The target is a CopG family transcriptional regulator from Chloroflexota, possibly a single domain of it: MRYARCIHNEGNEASLDVGSIYKVLRTTETEKASGMLRVVDNEGEDYLYPDDWFEPVPEREIASMLSEPLTIYVSQLVKTEIRDRANARGISMSAVVRTWIDERLDLPAQAGQAAS

The starting binder is a nanobody (VHH): DVQLVESGGGVVQPGGSLRLSCVASGYTISSLSVGWYRQAPGKEREKVAHIATSGNTYYADSAKGRFTISRDESKNTVYLQMNSLRPEDTAAYYCRAWLREEWEDYWGQGTLVTVSS

The two are predicted to dock like this:
């Protein structure tokens, strides 16, 4: 799965936010030759946008992004189980959960501990 | 493999001008989208301008009206002309190129710009 950061959105400010990262879908040869990129935008639908409006986000940058919090409530039993697995592996509880989420979503493996 | 070398940085007084150069090797410059980014001490790197393979140019709000990005294919070089410089333009300036087909980027080592009286 390829990702791109929006760097220009004139005339499409509701659909694209400058600085946000979007999924990039396969494009046809005709669309590519026309300088277009198929992007899943803020509305959750895919559209063609000018390639000029995006910069690639390399896989290494994606793998280093731990920037968005997710807060959930779980049962005491679930929390205990997560803690036990974290302790057994010598990693944080958050790292255990991130691995499961990445596996379920079929995301690229994360590189290292430090941000780029 | 693309290599980028920036030059043209220096010390200038407020209101002055500088032209930064980014010389590419390993690829023809017109096959690359090329951008200029800057990072002041203690701040995040931010985009200043870029020129797409199409030749279309795009600018951050902070750069509009003062900075001009251009491309010279005969020298395999992208320039950033910076006019009306202000102390807040003080930063390390970096050239970045990306290849749409390979979904990869390349960075230069940077050139320092200092604007002070």
């Amino acid at each position: 799965m390829r990702y791109a950061r929006c760097i220009h959105n004139e005339g499409n400010e509701a659909s694209l936010d400058v600085g946000s990262i979007y999924k990039v879908l396969r494009t046809t040869e005709t669309e590519k030759a026309s300088g277009m990129l198929r992007v899943v935008d803020n509305e959750g639908e895919d559209y063609l946008y000018p390639d000029d409006w995006f910069e690639p986000v390399p896989e290494r940058e994606i793998a280093s992004m731990l920037s968005e919090p997710l807060t959930i409530y779980v049962s005491q039993l679930v929390k205990t189980e997560i803690r036990d697995r974290a302790n057994a592996r010598g990693i944080s509880m958050s790292a255990v959960v991130r691995t499961w989420i990445d596996e379920r979503l079929d995301l690229p493996a994360q590189a290292g501990q430090a941000a780029s | 493999d693309v290599q980028l070398v920036e030059s043209g940085g220096g010390v200038v007084q407020p209101g002055g001008s500088l032209r930064l150069s980014c010389v590419a090797s390993g690829y023809t410059i017109s096959s690359l989208s090329v951008g200029w980014y800057r990072q002041a001490p203690g701040k995040e790197r931010e985009k200043v301008a870029h020129i797409a393979t199409s030749g279309n140019t795009y600018y951050a709000d902070s750069a509009k009206g003062r900075f001009t990005i251009s491309r010279d294919e005969s020298k395999n070089t992208v320039y950033l002309q910076m006019n009306s410089l202000r102390p807040e333009d003080t930063a390390a300036y970096y050239c970045r190129a990306w290849l749409r087909e390979e979904w990869e980027d390349y960075w230069g080592q940077g050139t320092l710009v200092t604007v002070s009286s």

Residues are numbered sequentially along each chain, not by an antibody scheme. All structures and outcomes here are computed predictions, untested by experiment.

The site combines acidic target residues (D51, D52, E55, E61), basic ones (R2, K32, R60) and nonpolar ones (I7, V24, L37, P56). The binder's CDR2 gathers around target D52, its framework Y37 hydrogen-bonds to target E55, and its CDR3 reaches from target R2 to R60. Each variant is compared with the working design, the best found up to that point.

The first variant makes two CDR2 edits, A52L and N56I. The alanine packs against target D52, and the asparagine hydrogen-bonds to it. Predicted affinity falls sharply, and no reliable binding arrangement emerges. Bulky hydrocarbon may crowd the carboxylate while depriving it of a polar partner, though the two edits cannot be judged separately.

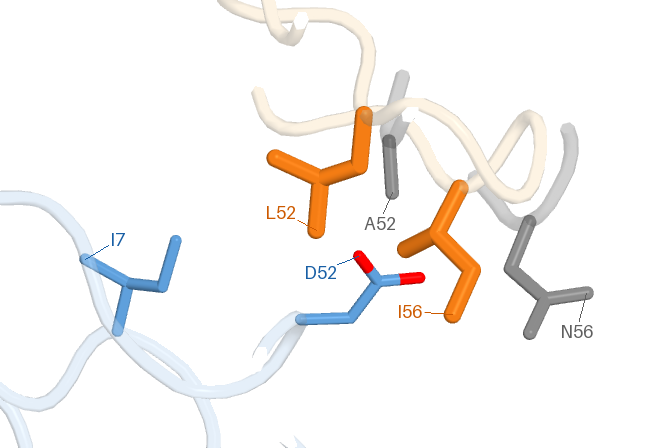
A52L and N56I near target I7 and D52, with old side chains gray, new ones orange and target residues blue. Only one of the repeated predictions is pictured each time, with dashes for its possible hydrogen bonds; the text follows the consensus of the predictions, so the two can differ.

L32M alters a CDR1 residue with no regular target contact, while D105S removes a CDR3 salt bridge to target R60. Adding both should make binding tighter, and they enter the working design. The methionine makes no regular contact either, and the serine only grazes target P58, R60 and E61. Removing a negative charge near target E61 may help, but the contacts offer no clear explanation.

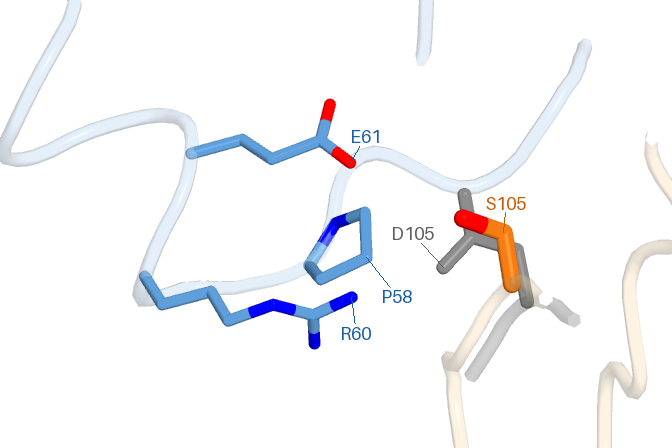
D105S beside target P58, R60 and E61.

E104Y replaces a CDR3 glutamate that packs against target P58 and pairs with target R60. The variant should bind less tightly than the working design. Tyrosine keeps the packing but gives up the salt bridge, and binder K47 loses its own to target E55. The charge pairing probably matters more here than an aromatic surface.

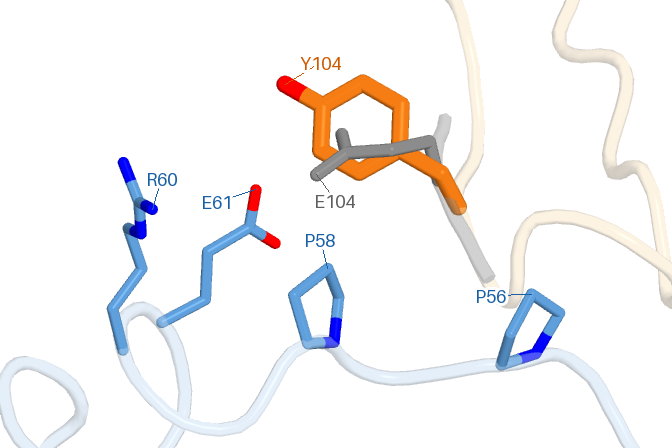
E104Y with target P56, P58, R60 and E61.

S54A, R96Y and E101D come together. Binder S54 hydrogen-bonds to target D52, binder R96 pairs with target E61, and binder E101 brushes target R2. The variant is predicted to perform like the working design, which stays unchanged. The alanine loses its contact, the tyrosine lies against target E55, and the aspartate forms a salt bridge with target K32. Gains and losses may cancel.

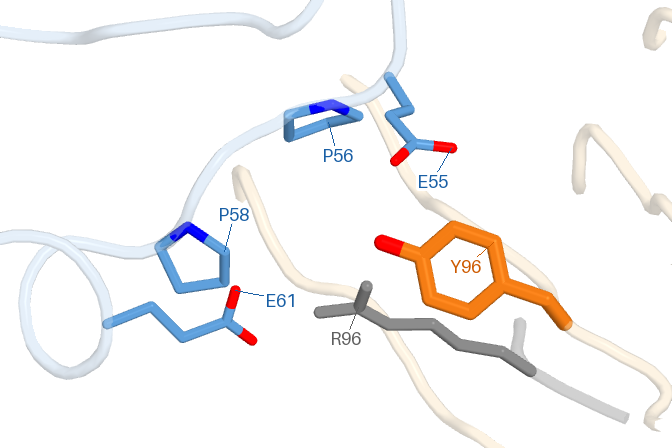
R96Y with target E55, P56, P58 and E61.

W103L changes the CDR3 tryptophan that packs against target R2, Y3, V24, L37 and P56 and hydrogen-bonds to the backbone of target Y3. The modelled complex is held far less tightly, and the binder has no dependable placement. Leucine is hydrophobic, but probably too small to cover the surface that the indole spans.

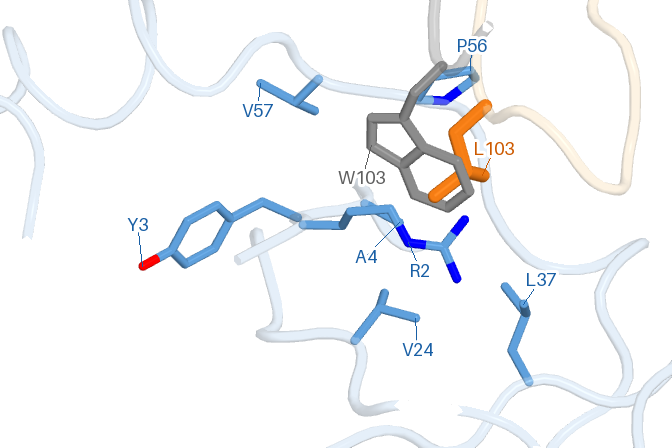
W103L among target R2, Y3, A4, V24, L37, P56 and V57.

W103Q and E104W replace that tryptophan and the neighboring glutamate that pairs with target R60. Together they greatly weaken predicted binding, leaving the complex without a well-defined structure. A tryptophan one position along apparently cannot make up for the loss of both original side chains.

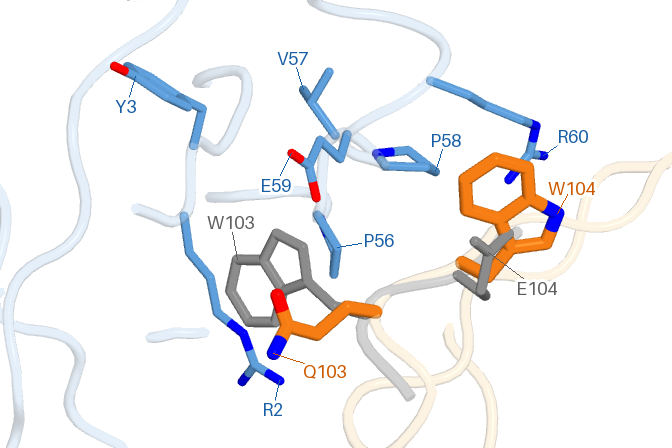
W103Q and E104W laid onto the earlier design's pose, near target R2, Y3, P56 and R60.

W103T puts a short, branched side chain where the indole meets target Y3, L37 and P56. Computed affinity drops steeply, with no trustworthy fit to the target. Threonine can donate a hydrogen bond, but presumably lacks the reach and breadth needed here.

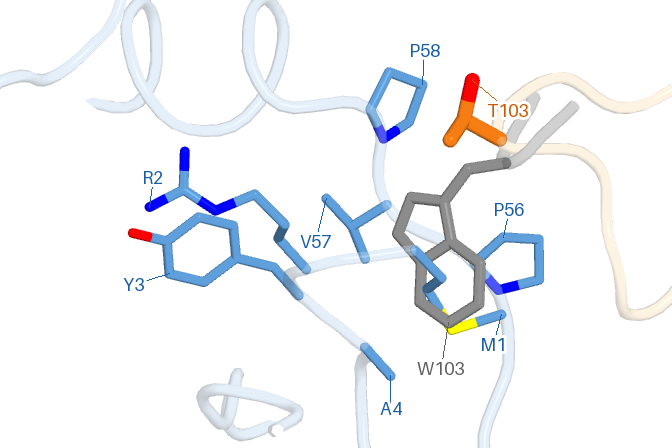
W103T near target R2, Y3, A4, P56 and V57.

W103R exchanges the same ring and its contacts for a long, charged side chain. The edit should make binding much weaker, and again no convincing complex forms. Length and hydrogen-bond donors seem insufficient, and a positive charge is probably ill suited to a partly nonpolar patch beside target R2.

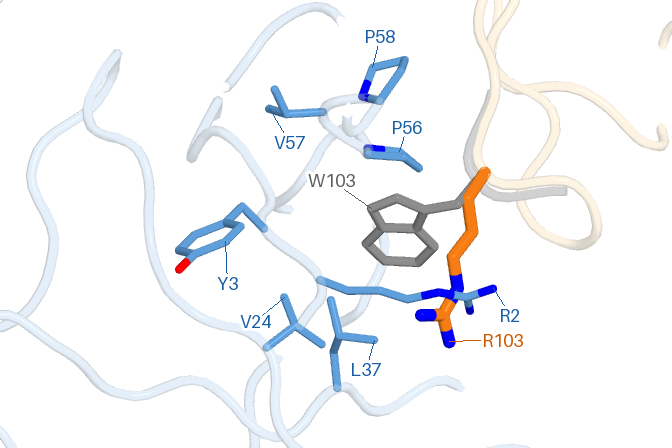
W103R laid onto the earlier design's pose, among target R2, Y3, V24, L37 and P56.

W98F changes another CDR3 tryptophan, which packs against target E55 and P56 and hydrogen-bonds to the proline's backbone. This variant should bind more tightly, and it becomes the working design. Phenylalanine keeps the packing without the hydrogen bond. Aromatic rings pack well against proline, and the smaller ring may simply fit this spot more comfortably.

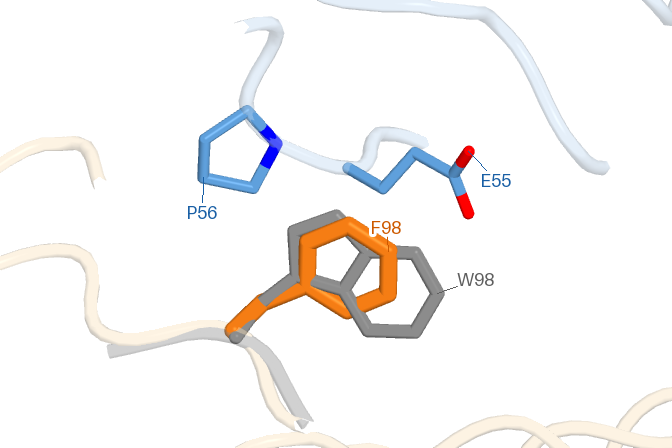
W98F against target E55 and P56.

R96D and R100K replace two CDR3 arginines. The first pairs with target E61; the second packs against target D51 and P56 and hydrogen-bonds to the backbone of target D51 and F54. The variant is expected to fall far short of the working design. The lysine forms a salt bridge with target D51, but the aspartate sits close to target E55. Repulsion between those carboxylates is a plausible cost, as is the loss of the backbone bonds.

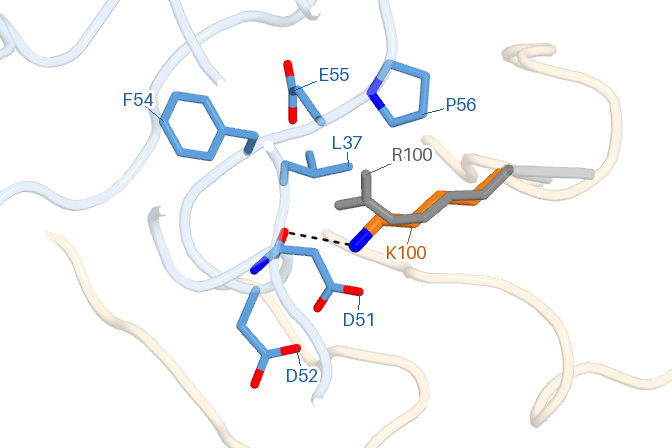
R100K near target L37, D51, F54 and P56.

R96H alone replaces the arginine paired with target E61. The predicted complex is much less tightly bound. Histidine makes only glancing contact with target E55. Being shorter and mostly neutral, it probably supplies neither the arginine's salt bridge nor the packing that tyrosine offered in the earlier triple variant.

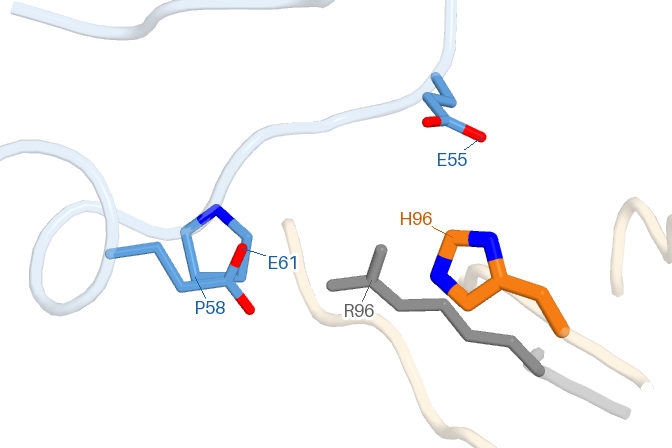
R96H with target E55, P58 and E61.

V34F, S54N and R100H change all three CDRs. Binder V34 has no regular target contact, binder S54 hydrogen-bonds to target D52, and binder R100 bonds to the backbone of target D51 and F54. The combination strengthens predicted binding and is carried forward. The phenylalanine stays out of the interface, the asparagine packs against target D52, and the histidine rests on target P56. Binder R96 gains a salt bridge to target E55, and binder E101 a backbone hydrogen bond to target R2, suggesting that CDR3 settles more favorably.

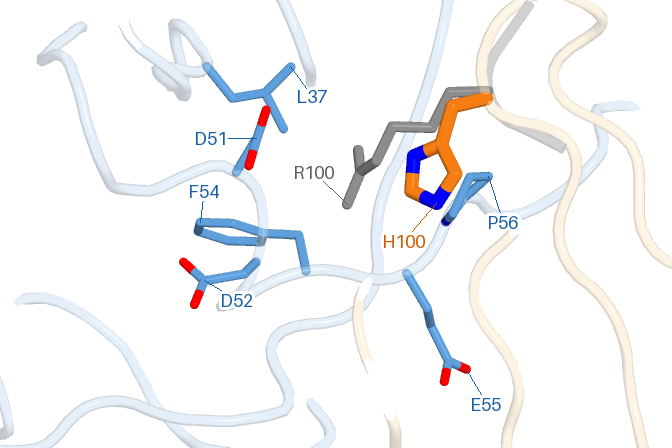
R100H near target L37, D51, F54 and P56.

N54S reverses one of those edits, removing the asparagine that packs against target D52. Predicted affinity stays level, and the working design keeps asparagine. Serine restores the hydrogen bond to the aspartate, so either small polar residue seems to serve. The preceding gain therefore probably comes from V34F, R100H or both.

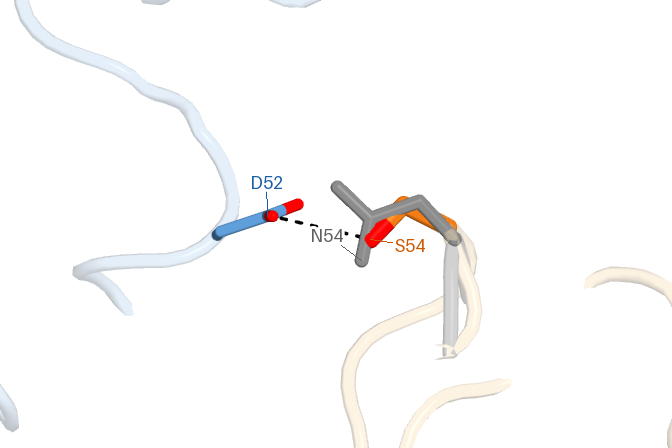
N54S beside target D52.

L99F and S105Y enlarge two CDR3 residues: a leucine that grazes target P56 and a serine whose backbone hydrogen-bonds to target R60. Adding them should make binding far weaker. The phenylalanine finds no lasting contact, while the tyrosine packs against target E55 and P56. The binder shifts, and its Y37 and K47 lose their bonds to target E55, perhaps displaced by the added bulk.

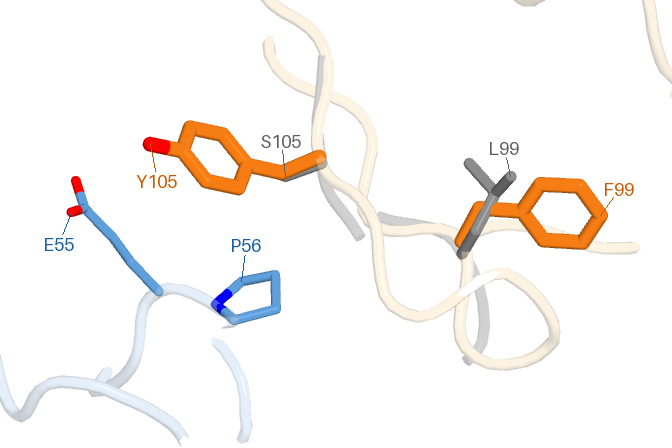
S105Y and L99F near target E55 and P56, with the old binder laid onto the new pose.

Y58F and H100D alter a CDR2 tyrosine, which packs against target H8 and D52 and hydrogen-bonds to the latter, and the histidine resting on target P56. The variant should bind much less tightly. Phenylalanine keeps the packing and adds target I7, but has no hydroxyl to donate. The new aspartate only skims target R2 and P56, and its charge may be unwelcome near target D51.

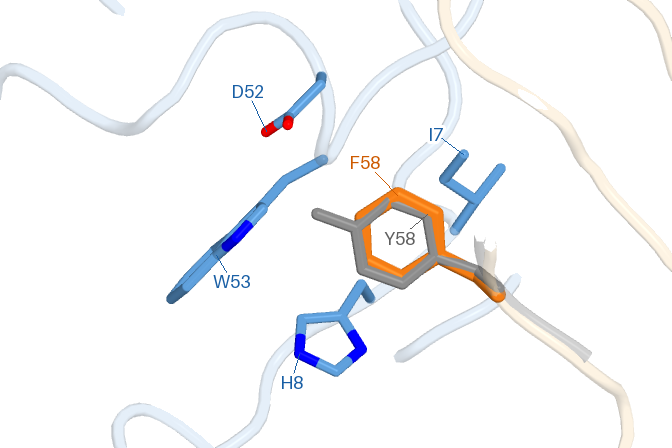
Y58F with target I7, H8, D52 and W53.

Y58F with H100Q removes the same hydroxyl from target D52 and the same ring from target P56. The variant is predicted to underperform the working design. It binds in a different orientation, with the phenylalanine just reaching target S34 and the glutamine contacting target R2, K32 and L37. The loss is smaller than with H100D, which suggests that a neutral residue is easier to accommodate, although the changed orientation complicates the comparison.

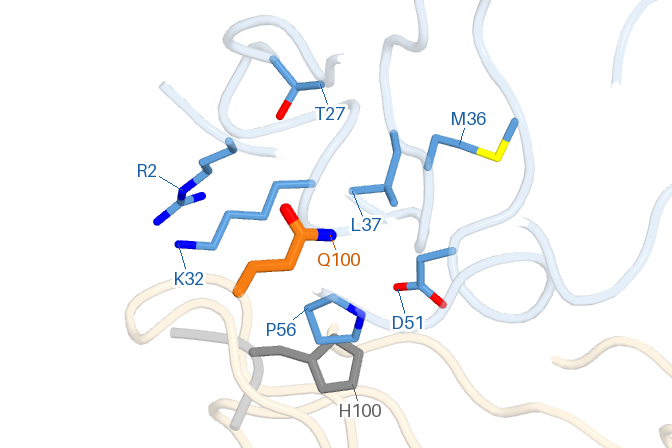
H100Q near target R2, K32, L37 and P56.

R96K keeps the charge of an arginine that now pairs with both target E55 and E61. The modelled complex is less tightly bound. The binder shifts, and the lysine instead packs against target I7 and hydrogen-bonds to the backbone of target F54. Charge alone seems insufficient; arginine's broad guanidinium group is probably better at engaging both glutamates.

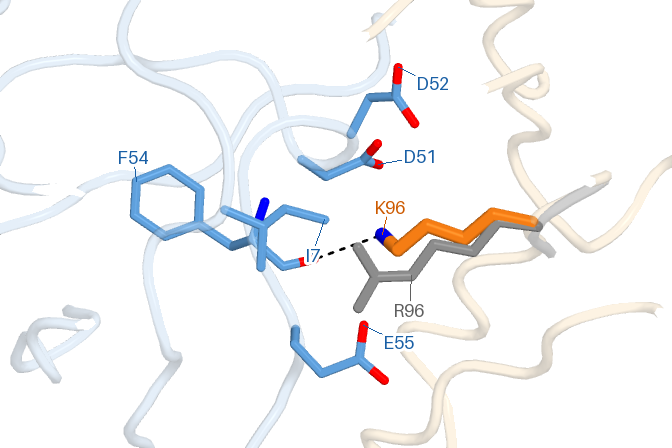
R96K near target I7, F54 and E55, with the old binder laid onto the new pose.

Y58K and F98L remove two aromatic rings, one from target H8 and D52, the other from target E55 and P56. The edits greatly weaken predicted binding. In a shifted complex, the lysine scarcely reaches target P50 and the leucine packs against target D51 and P56. The rings may help hold the binder in register, though their separate contributions are unresolved.

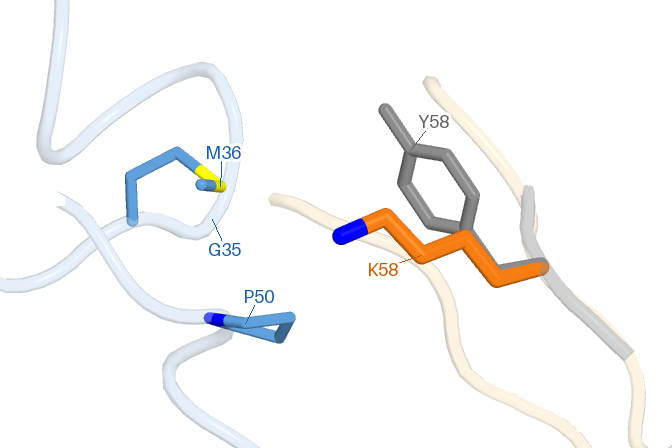
Y58K near target G35, M36 and P50, with the old binder laid onto the new pose.

H100Y, E101Y and W103D replace the histidine on target P56, the glutamate whose backbone bonds to target R2, and the tryptophan spanning target R2, Y3, L37 and P56. Computed affinity falls sharply, and no reliable arrangement is found. Given the other edits at binder position 103, losing the indole could be reason enough, so little is learned about the tyrosines.

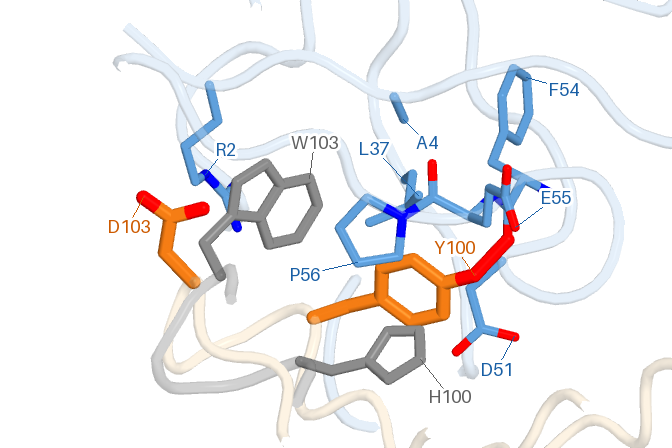
H100Y and W103D near target R2, L37, D51 and P56.

The best design overall carries L32M, V34F, S54N, W98F, R100H and D105S. It is predicted to bind far better than the starting nanobody, through a confidently modelled interface.

Its sequence is: DVQLVESGGGVVQPGGSLRLSCVASGYTISSMSFGWYRQAPGKEREKVAHIATNGNTYYADSAKGRFTISRDESKNTVYLQMNSLRPEDTAAYYCRAFLHEEWESYWGQGTLVTVSS

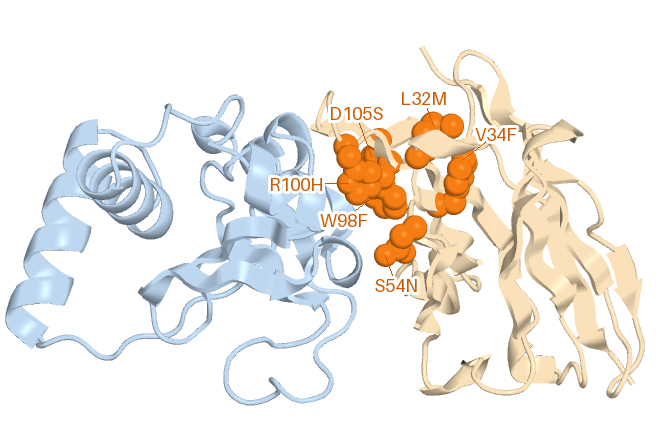
The whole final complex, with the target pale blue, the binder pale orange and side chains that differ from the start as orange spheres.

For this target, the predictions favor tryptophan at binder position 103 above all, covering the patch around target Y3, L37 and P56 and bonding to the backbone. They favor phenylalanine over tryptophan at binder position 98, and accept histidine at 100, both against target P56. Among the binder's charges, they favor arginine at 96 facing target E55 and E61, and glutamate at 104 facing target R60. Binder Y37 and K47 also engage target E55, though neither is edited.

Around target D52, the favored binder keeps a small A52, the hydrogen-bond donors N56 and Y58, and serine or asparagine at 54, although the evidence for 52, 56 and 58 comes only from combined edits. The predictions argue against replacing binder W103, or putting histidine or lysine at 96. More tentatively, they disfavor bulky hydrophobic groups beside target D52, acids at binder positions 96 and 100, and added aromatic bulk at 99 and 105 together.